Engineer: What surface does this nanobody cover on the 2'-5' RNA ligase from Candidatus Shapirobacteria?

The target sequence is: MKNLGYVEAKIDEFSIKTFHRLILKICHKNDFYKSDVIDYINGDVTNKLHLTLFYGCNVTGVKLKQLKNYVRNIKLSKLNLGRLFLIPGYKNLYQVLCVEVIDGNNELKNISDDISNFGYDQSVVHDKFTPHLTLAYVNSNYKVPSDIQSPKSVKVKAINYFCE

The starting binder is: QVQLQESGGGLVQSGGSLRLSCAASRNIKEFLELGWYRQAPGNQRELVASILSNDKKDYVDSVKGRFTISRDIAENTVYLQMNSLNPEDTAVYYCKGVIVRGVFMRIYWGKGTQVTVSS

This is the structural model for those sequences.
């Protein structure tokens, strides 16, 4: 495999539309960051709203079949959301505008750890598990407005393994 | 797997020139940053030159005006043109690549190429 695998929880269409409207309210068109060369770094990404459970799977053969079976049996239907926040992009070229996914009982962390145990690529830089939904790529000077109301929960539509 | 392979090192007289190449196994447009680092015996690995996807370049002060980083997208290759070499440039030179996906980051290093500058 040339590309790494990942597991995502796809978010319901109603919530996608709600977050799209939110992004249009809190971002002007000149707040968005769009890479000239990296096409997925492209401003408003609410149309692809998802939770990444794990990025960097390097799994083939029997272990891949076992991983796909594990993923099929994940039971997540609702995600509770926290505040909007910003994750710095590489060398401050941009920021990632996110909403926090609350994981007070470590359910998501445990799922992420289970997925990683099937095998992962060592080149992926692993930081503290920080579950989130990515809303947009924004300029490095963007600041989240105060007093923003956002959805408190979303429904999970599907959970899938992908190899990108 | 992403692979980076350096070439073009060797022995050169002081005042001479060398051109280092770093061939990537992926389209180099996928890298948010490509660059050259070097490590001399007894020293830490240090940045020599880097190029970001927006074409912004950075150089360590000791090589400014002598070294030029460039890339050739068609050849999937990053170059370091090294002119006016002096013995203090002697080191193993490493290619570095950074790929990002959303908030996730992947870092790749080549195996290095030796540059030796004799006085």
């Amino acid at each position: 495999m040339k590309n790494l695998g990942y597991v995502e929880a796809k978010i319901d269409e109603f919530s996608i539309k709600t977050f799209h409207r939110l992004i249009l309210k809190i971002c002007h068109k000149n707040d968005f960051y769009k890479s000239d060369v990296i096409d997925y770094i492209n401003g408003d990404v609410t149309n692809k709203l998802h939770l990444t459970l794990f990025y960097g799977c390097n799994v083939t053969g029997v272990k891949l079949k076992q991983l796909k079976n594990y993923v099929r049996n994940i039971k997540l239907s609702k995600l509770n959301l926290g505040r909007l926040f910003l994750i710095p992009g590489y060398k401050n070229l941009y920021q990632v505008l996110c909403v926090e996914v609350i994981d007070g009982n470590n359910e998501l962390k445990n799922i992420s750890d289970d997925i990683s145990n099937f095998g992962y690529d060592q080149s992926v830089v692993h930081d503290k598990f920080t579950p989130h939904l990515t809303l947009a790529y924004v300029n490095s000077n963007y600041k989240v407005p105060s007093d923003i109301q956002s959805p408190k929960s979303v429904k999970v539509k599907a959970i899938n393994y992908f190899c990108e | 797997q992403v692979q980076l392979q350096e070439s073009g090192g060797g022995l050169v007289q002081s005042g001479g020139s060398l051109r280092l190449s770093c061939a990537a196994s992926r389209n180099i447009k996928e890298f948010l940053e490509l660059g050259w680092y070097r490590q001399a015996p007894g020293n830490q690995r240090e940045l020599v030159a880097s190029i970001l996807s927006n074409d912004k370049k950075d150089y360590v002060d000791s090589v400014k005006g002598r070294f030029t980083i460039s890339r050739d997208i068609a050849e999937n290759t990053v170059y370091l043109q090294m002119n006016s070499l002096n013995p203090e440039d002697t080191a193993v030179y490493y290619c570095k690549g950074v790929i990002v996906r959303g908030v996730f980051m992947r870092i790749y290093w080549g195996k290095g190429t030796q540059v030796t500058v004799s006085s």

Analyst: It covers several strands and their surrounding loops, a patch rich in tyrosines and aliphatic side chains. All structures and effects here are computed, not measured by experiment. Numbering runs sequentially along each chain, without an antibody scheme.

Engineer: After L32F in CDR1, how well does the binder bind?

Analyst: Probably about as well as before. Phenylalanine rests against target I38, Y90 and L93, just as leucine does, so the extra bulk seems to fit without adding much. The starting design remains our baseline.

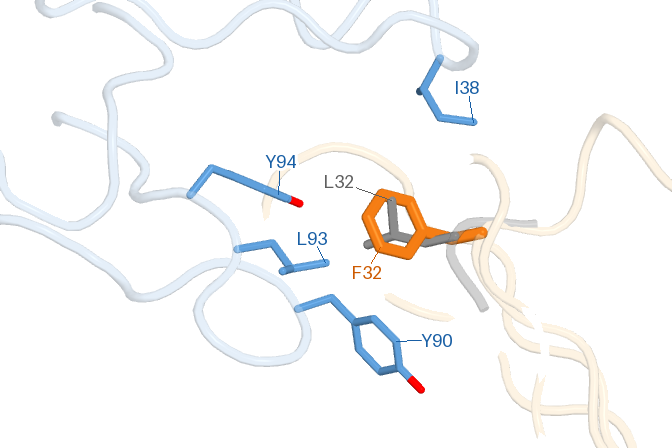
L32F beside target I38, Y90, L93 and Y94, with the old side chain gray, the new one orange and target residues blue. In every panel, a dashed line is a polar contact in that particular model; the discussion ignores those that don't recur across predictions.

Engineer: Does R106F in CDR3 hurt binding?

Analyst: Yes, it is predicted to. The ring keeps arginine's contacts with target L4, Y55 and V124 but loses S123, and binder Y108 also lets go of that serine. A looser hold on this target loop may be the cost.

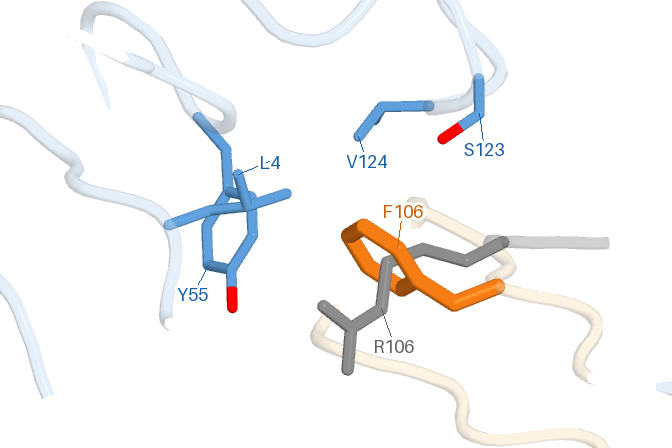
R106F with target L4, Y55, S123 and V124.

Engineer: Is L32F together with L52F in CDR2 neutral?

Analyst: Yes, it is modelled as neutral. Both rings keep the leucines' contacts, while F32 adds target Y94 and F52 adds target K91. Touching more residues brings no evident gain, so the baseline stays.

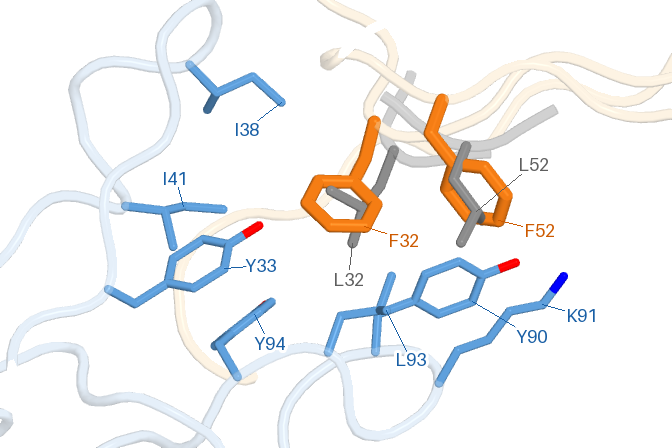
L32F and L52F with target residues including I38, Y90, K91, L93 and Y94.

Engineer: How well does a mutant with L32F and R106T bind?

Analyst: Probably much like the baseline. F32 again adds target Y94. Threonine gives up target L4 and Y55 but stays against S123 and V124. Binder Y108 still touches target S123, though without its hydrogen bond, which may explain the difference from R106F. Neither change is kept.

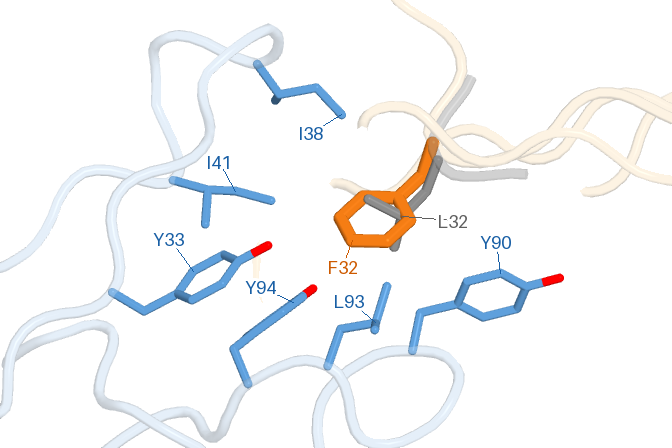
L32F with target residues including I38, Y90, L93 and Y94.

Engineer: Does L32I with F104Y in CDR3 hurt?

Analyst: No, the pair is predicted to help, and becomes the baseline. Isoleucine keeps target Y90 and L93 but loses I38. Tyrosine keeps the ring against target T52 and Y55 and adds H126. Binder E30 also gains a backbone hydrogen bond to target Y40. This mutant cannot tell us which change is responsible.

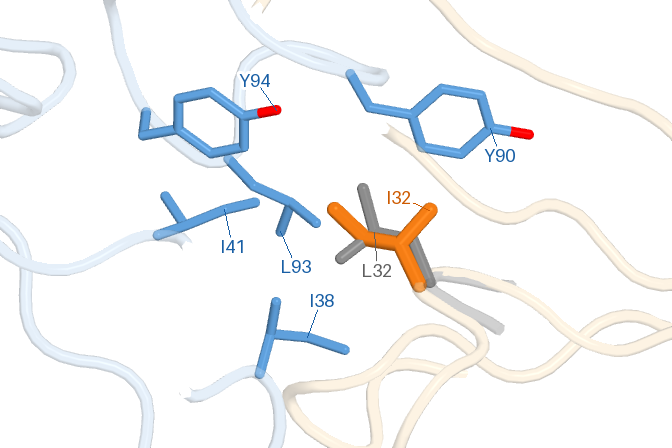
L32I with target I38, I41, Y90, L93 and Y94.

Engineer: Is L52Y a neutral change?

Analyst: No, it is expected to be detrimental. Leucine lies against target L93, whereas tyrosine leaves it to touch and hydrogen-bond with K91. The earlier phenylalanine retained L93, which suggests that the new polar bond is a poor trade for that hydrophobic contact.

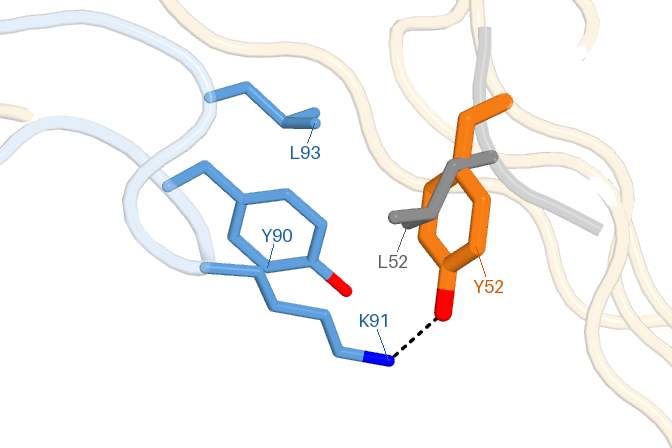
L52Y with target Y90, K91 and L93.

Engineer: After K29F in CDR1 and V100L in CDR3, how well does it bind?

Analyst: Probably less well. Position 29 touches target V37 either way. Leucine keeps valine's backbone hydrogen bond to target Y40 and its contact with Y90, but no longer nestles against Y40. Binder E30 loses its bond to Y40 too, although other backbone bonds form there. Either change could be at fault.

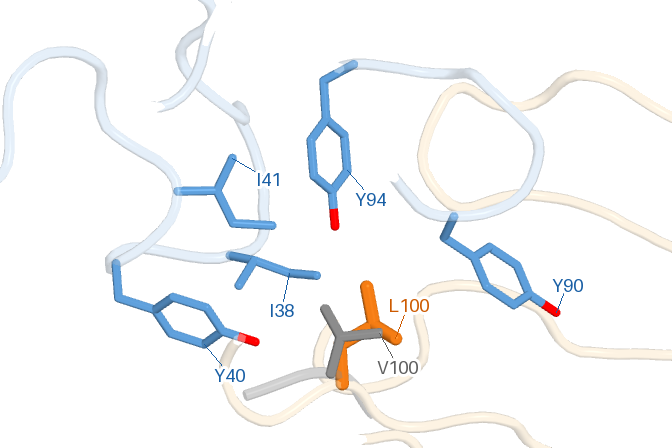
V100L with target I38, Y40, I41, Y90 and Y94.

Engineer: Does E33V in CDR1 hurt binding?

Analyst: Yes, predicted binding weakens. Glutamate forms a hydrogen bond with target Y90 and a salt bridge with K91. Valine can supply neither and merely touches Y90, so this spot appears to reward a polar, negatively charged partner.

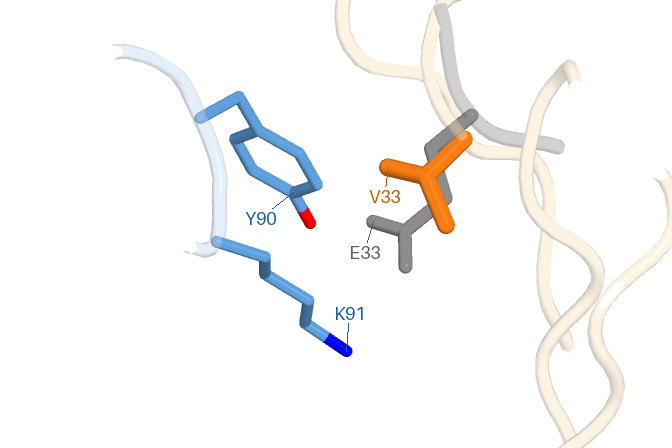
E33V with target Y90 and K91.

Engineer: Is G102D in CDR3 neutral?

Analyst: No, it is computed to be beneficial, and joins L32I and F104Y in the baseline. Glycine only grazes target Y94 and Y137. Aspartate hydrogen-bonds with H132, T134 and Y137 on the target's strands and adds a backbone bond to Y94. Its carboxylate probably satisfies a cluster of polar groups that glycine cannot reach.

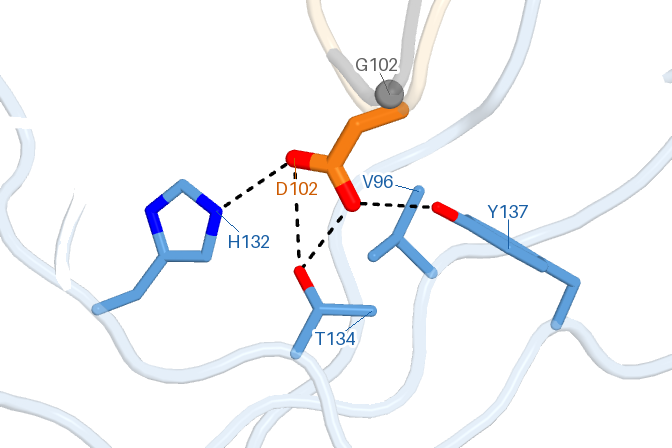
G102D with target V96, H132, T134 and Y137.

Engineer: How well does it bind after V100I?

Analyst: Probably far less well. Valine sits against target Y90 and Y94, while isoleucine meets Y33, Y94 and Y137, and the whole binder shifts. Binder M105 loses its backbone pairing with target V125, and binder Y104 leaves target T52. The site seems too tight for even one more carbon.

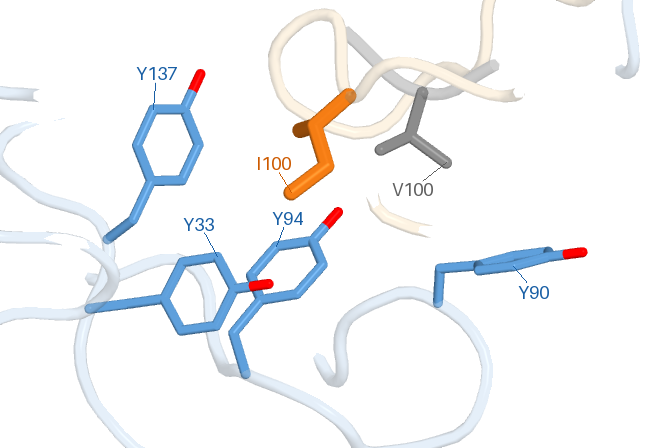
V100I with target Y33, Y90, Y94 and Y137.

Engineer: Does the reversal Y104F hurt?

Analyst: No, predicted binding is essentially unchanged. Both rings lie against target T52 and Y55, so the hydroxyl looks dispensable. That hints that L32I drove the earlier gain, though the background now differs. The baseline keeps tyrosine.

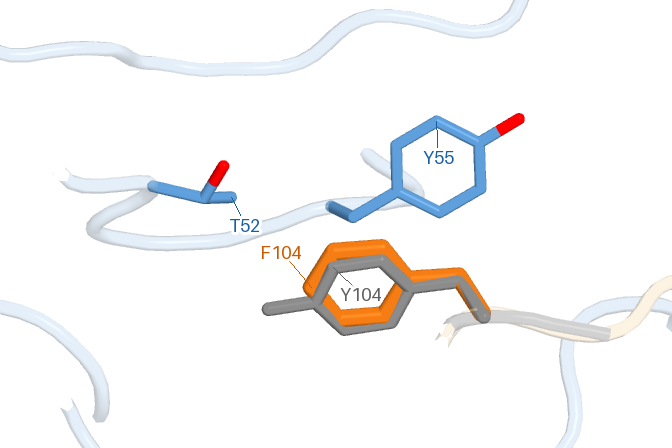
Y104F with target T52 and Y55.

Engineer: Is D102G with its CDR3 neighbour V103S neutral?

Analyst: No, it is predicted to be highly detrimental. Glycine forfeits the aspartate's hydrogen bonds. Valine fits against target I87, V96 and H132, whereas the small, polar serine only skims D127 and H132. Binder I107 also loses its backbone bond to target S123. Both changes plausibly contribute, but the serine's share is not isolated.

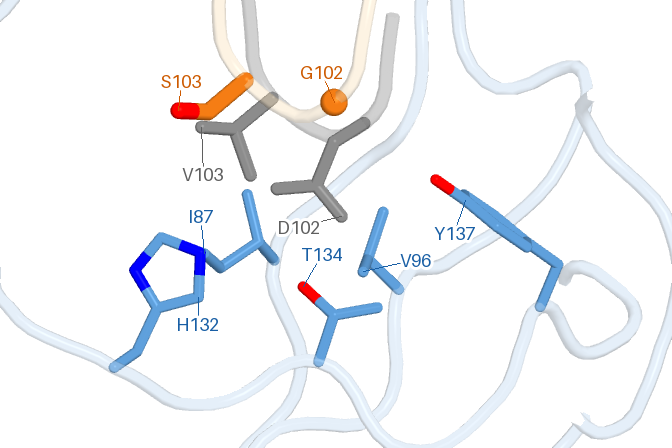
D102G and V103S with target I87, V96, H132, T134 and Y137.

Engineer: After R101H in CDR3, how well does it bind?

Analyst: Probably better, and this mutant becomes the baseline. Arginine touches target Y6 and Y55, hydrogen-bonds with Y6 and forms salt bridges with E8 and E164. Histidine keeps only Y55, while binder S53 gains target I38. These contacts don't readily explain the improvement.

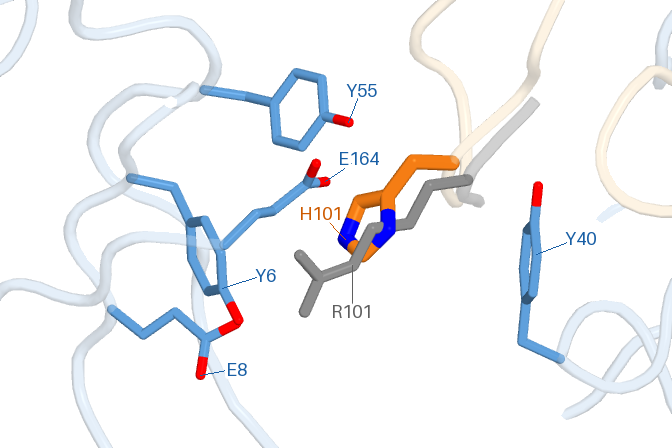
R101H with target Y6, E8, Y40, Y55 and E164.

Engineer: Does I32S hurt binding?

Analyst: Yes, the predicted loss is large. Isoleucine here spans target I38, Y90 and L93, but serine reaches only I38. Since leucine, phenylalanine and isoleucine are all accommodated, this patch seems to need hydrophobic bulk.

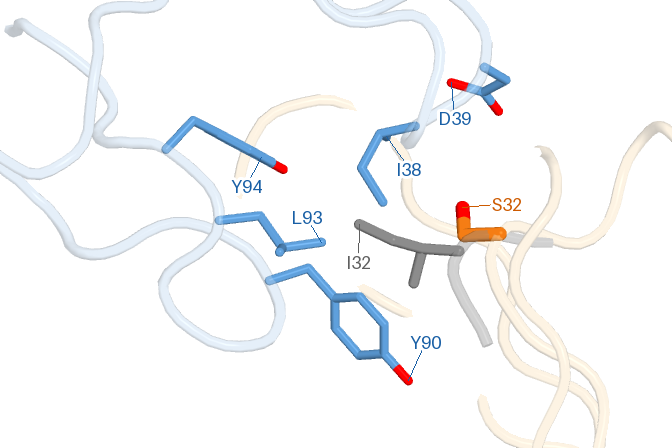
I32S with target I38, D39, Y90, L93 and Y94.

Engineer: Is V98I with Y104S, both in CDR3, neutral?

Analyst: No, it is expected to be severely detrimental. Position 98 touches target Y90 either way. Serine keeps target Y55 but loses T52, and binder R106 and V103 lose target Y55 and V96 respectively. Removing the ring may leave the loop unsupported, though V98I could contribute too.

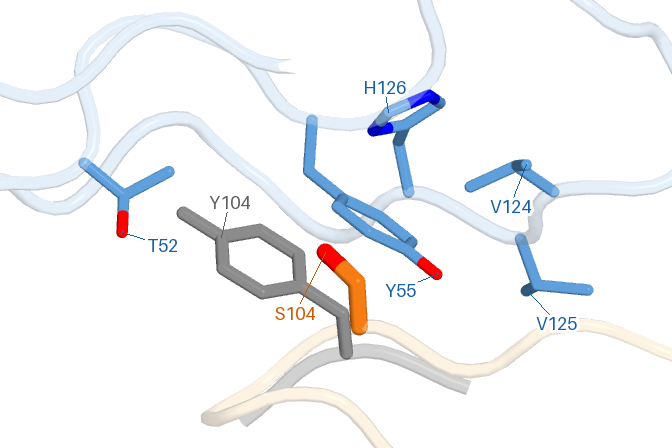
Y104S with target T52, Y55, V124, V125 and H126.

Engineer: Which design comes out best overall?

Analyst: The one carrying L32I, R101H, G102D and F104Y. It is predicted to bind far better than the start, and its interface is modelled with confidence.

Its sequence is: QVQLQESGGGLVQSGGSLRLSCAASRNIKEFIELGWYRQAPGNQRELVASILSNDKKDYVDSVKGRFTISRDIAENTVYLQMNSLNPEDTAVYYCKGVIVHDVYMRIYWGKGTQVTVSS

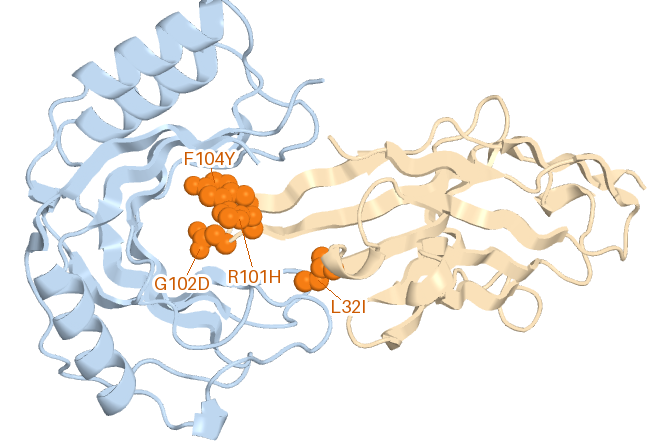
The final complex, with the target pale blue, the binder pale orange and the side chains that differ from the start as orange spheres.

Engineer: So what does this target want from a binder?

Analyst: The predictions favor an interface carried by CDR3 and supported by CDR1. In CDR3, that means aspartate at 102 for target H132, T134 and Y137, hydrophobic valine at 103 for target I87 and V96, and an aromatic ring at 104 for target T52 and Y55. Histidine is preferred over arginine at 101, and the backbones of binder M105 and I107 pair with target V125 and S123. In CDR1, they favor a sizeable hydrophobic residue such as isoleucine at 32, against target I38, Y90 and L93, and glutamate at 33 for target Y90 and K91.

On the binder, they argue against enlarging V100, stripping the charge from 33 or 102, and placing serine at 32, tyrosine at 52 or phenylalanine at 106. Serine at 103 or 104 also looks unfavorable, though each appears only alongside another change.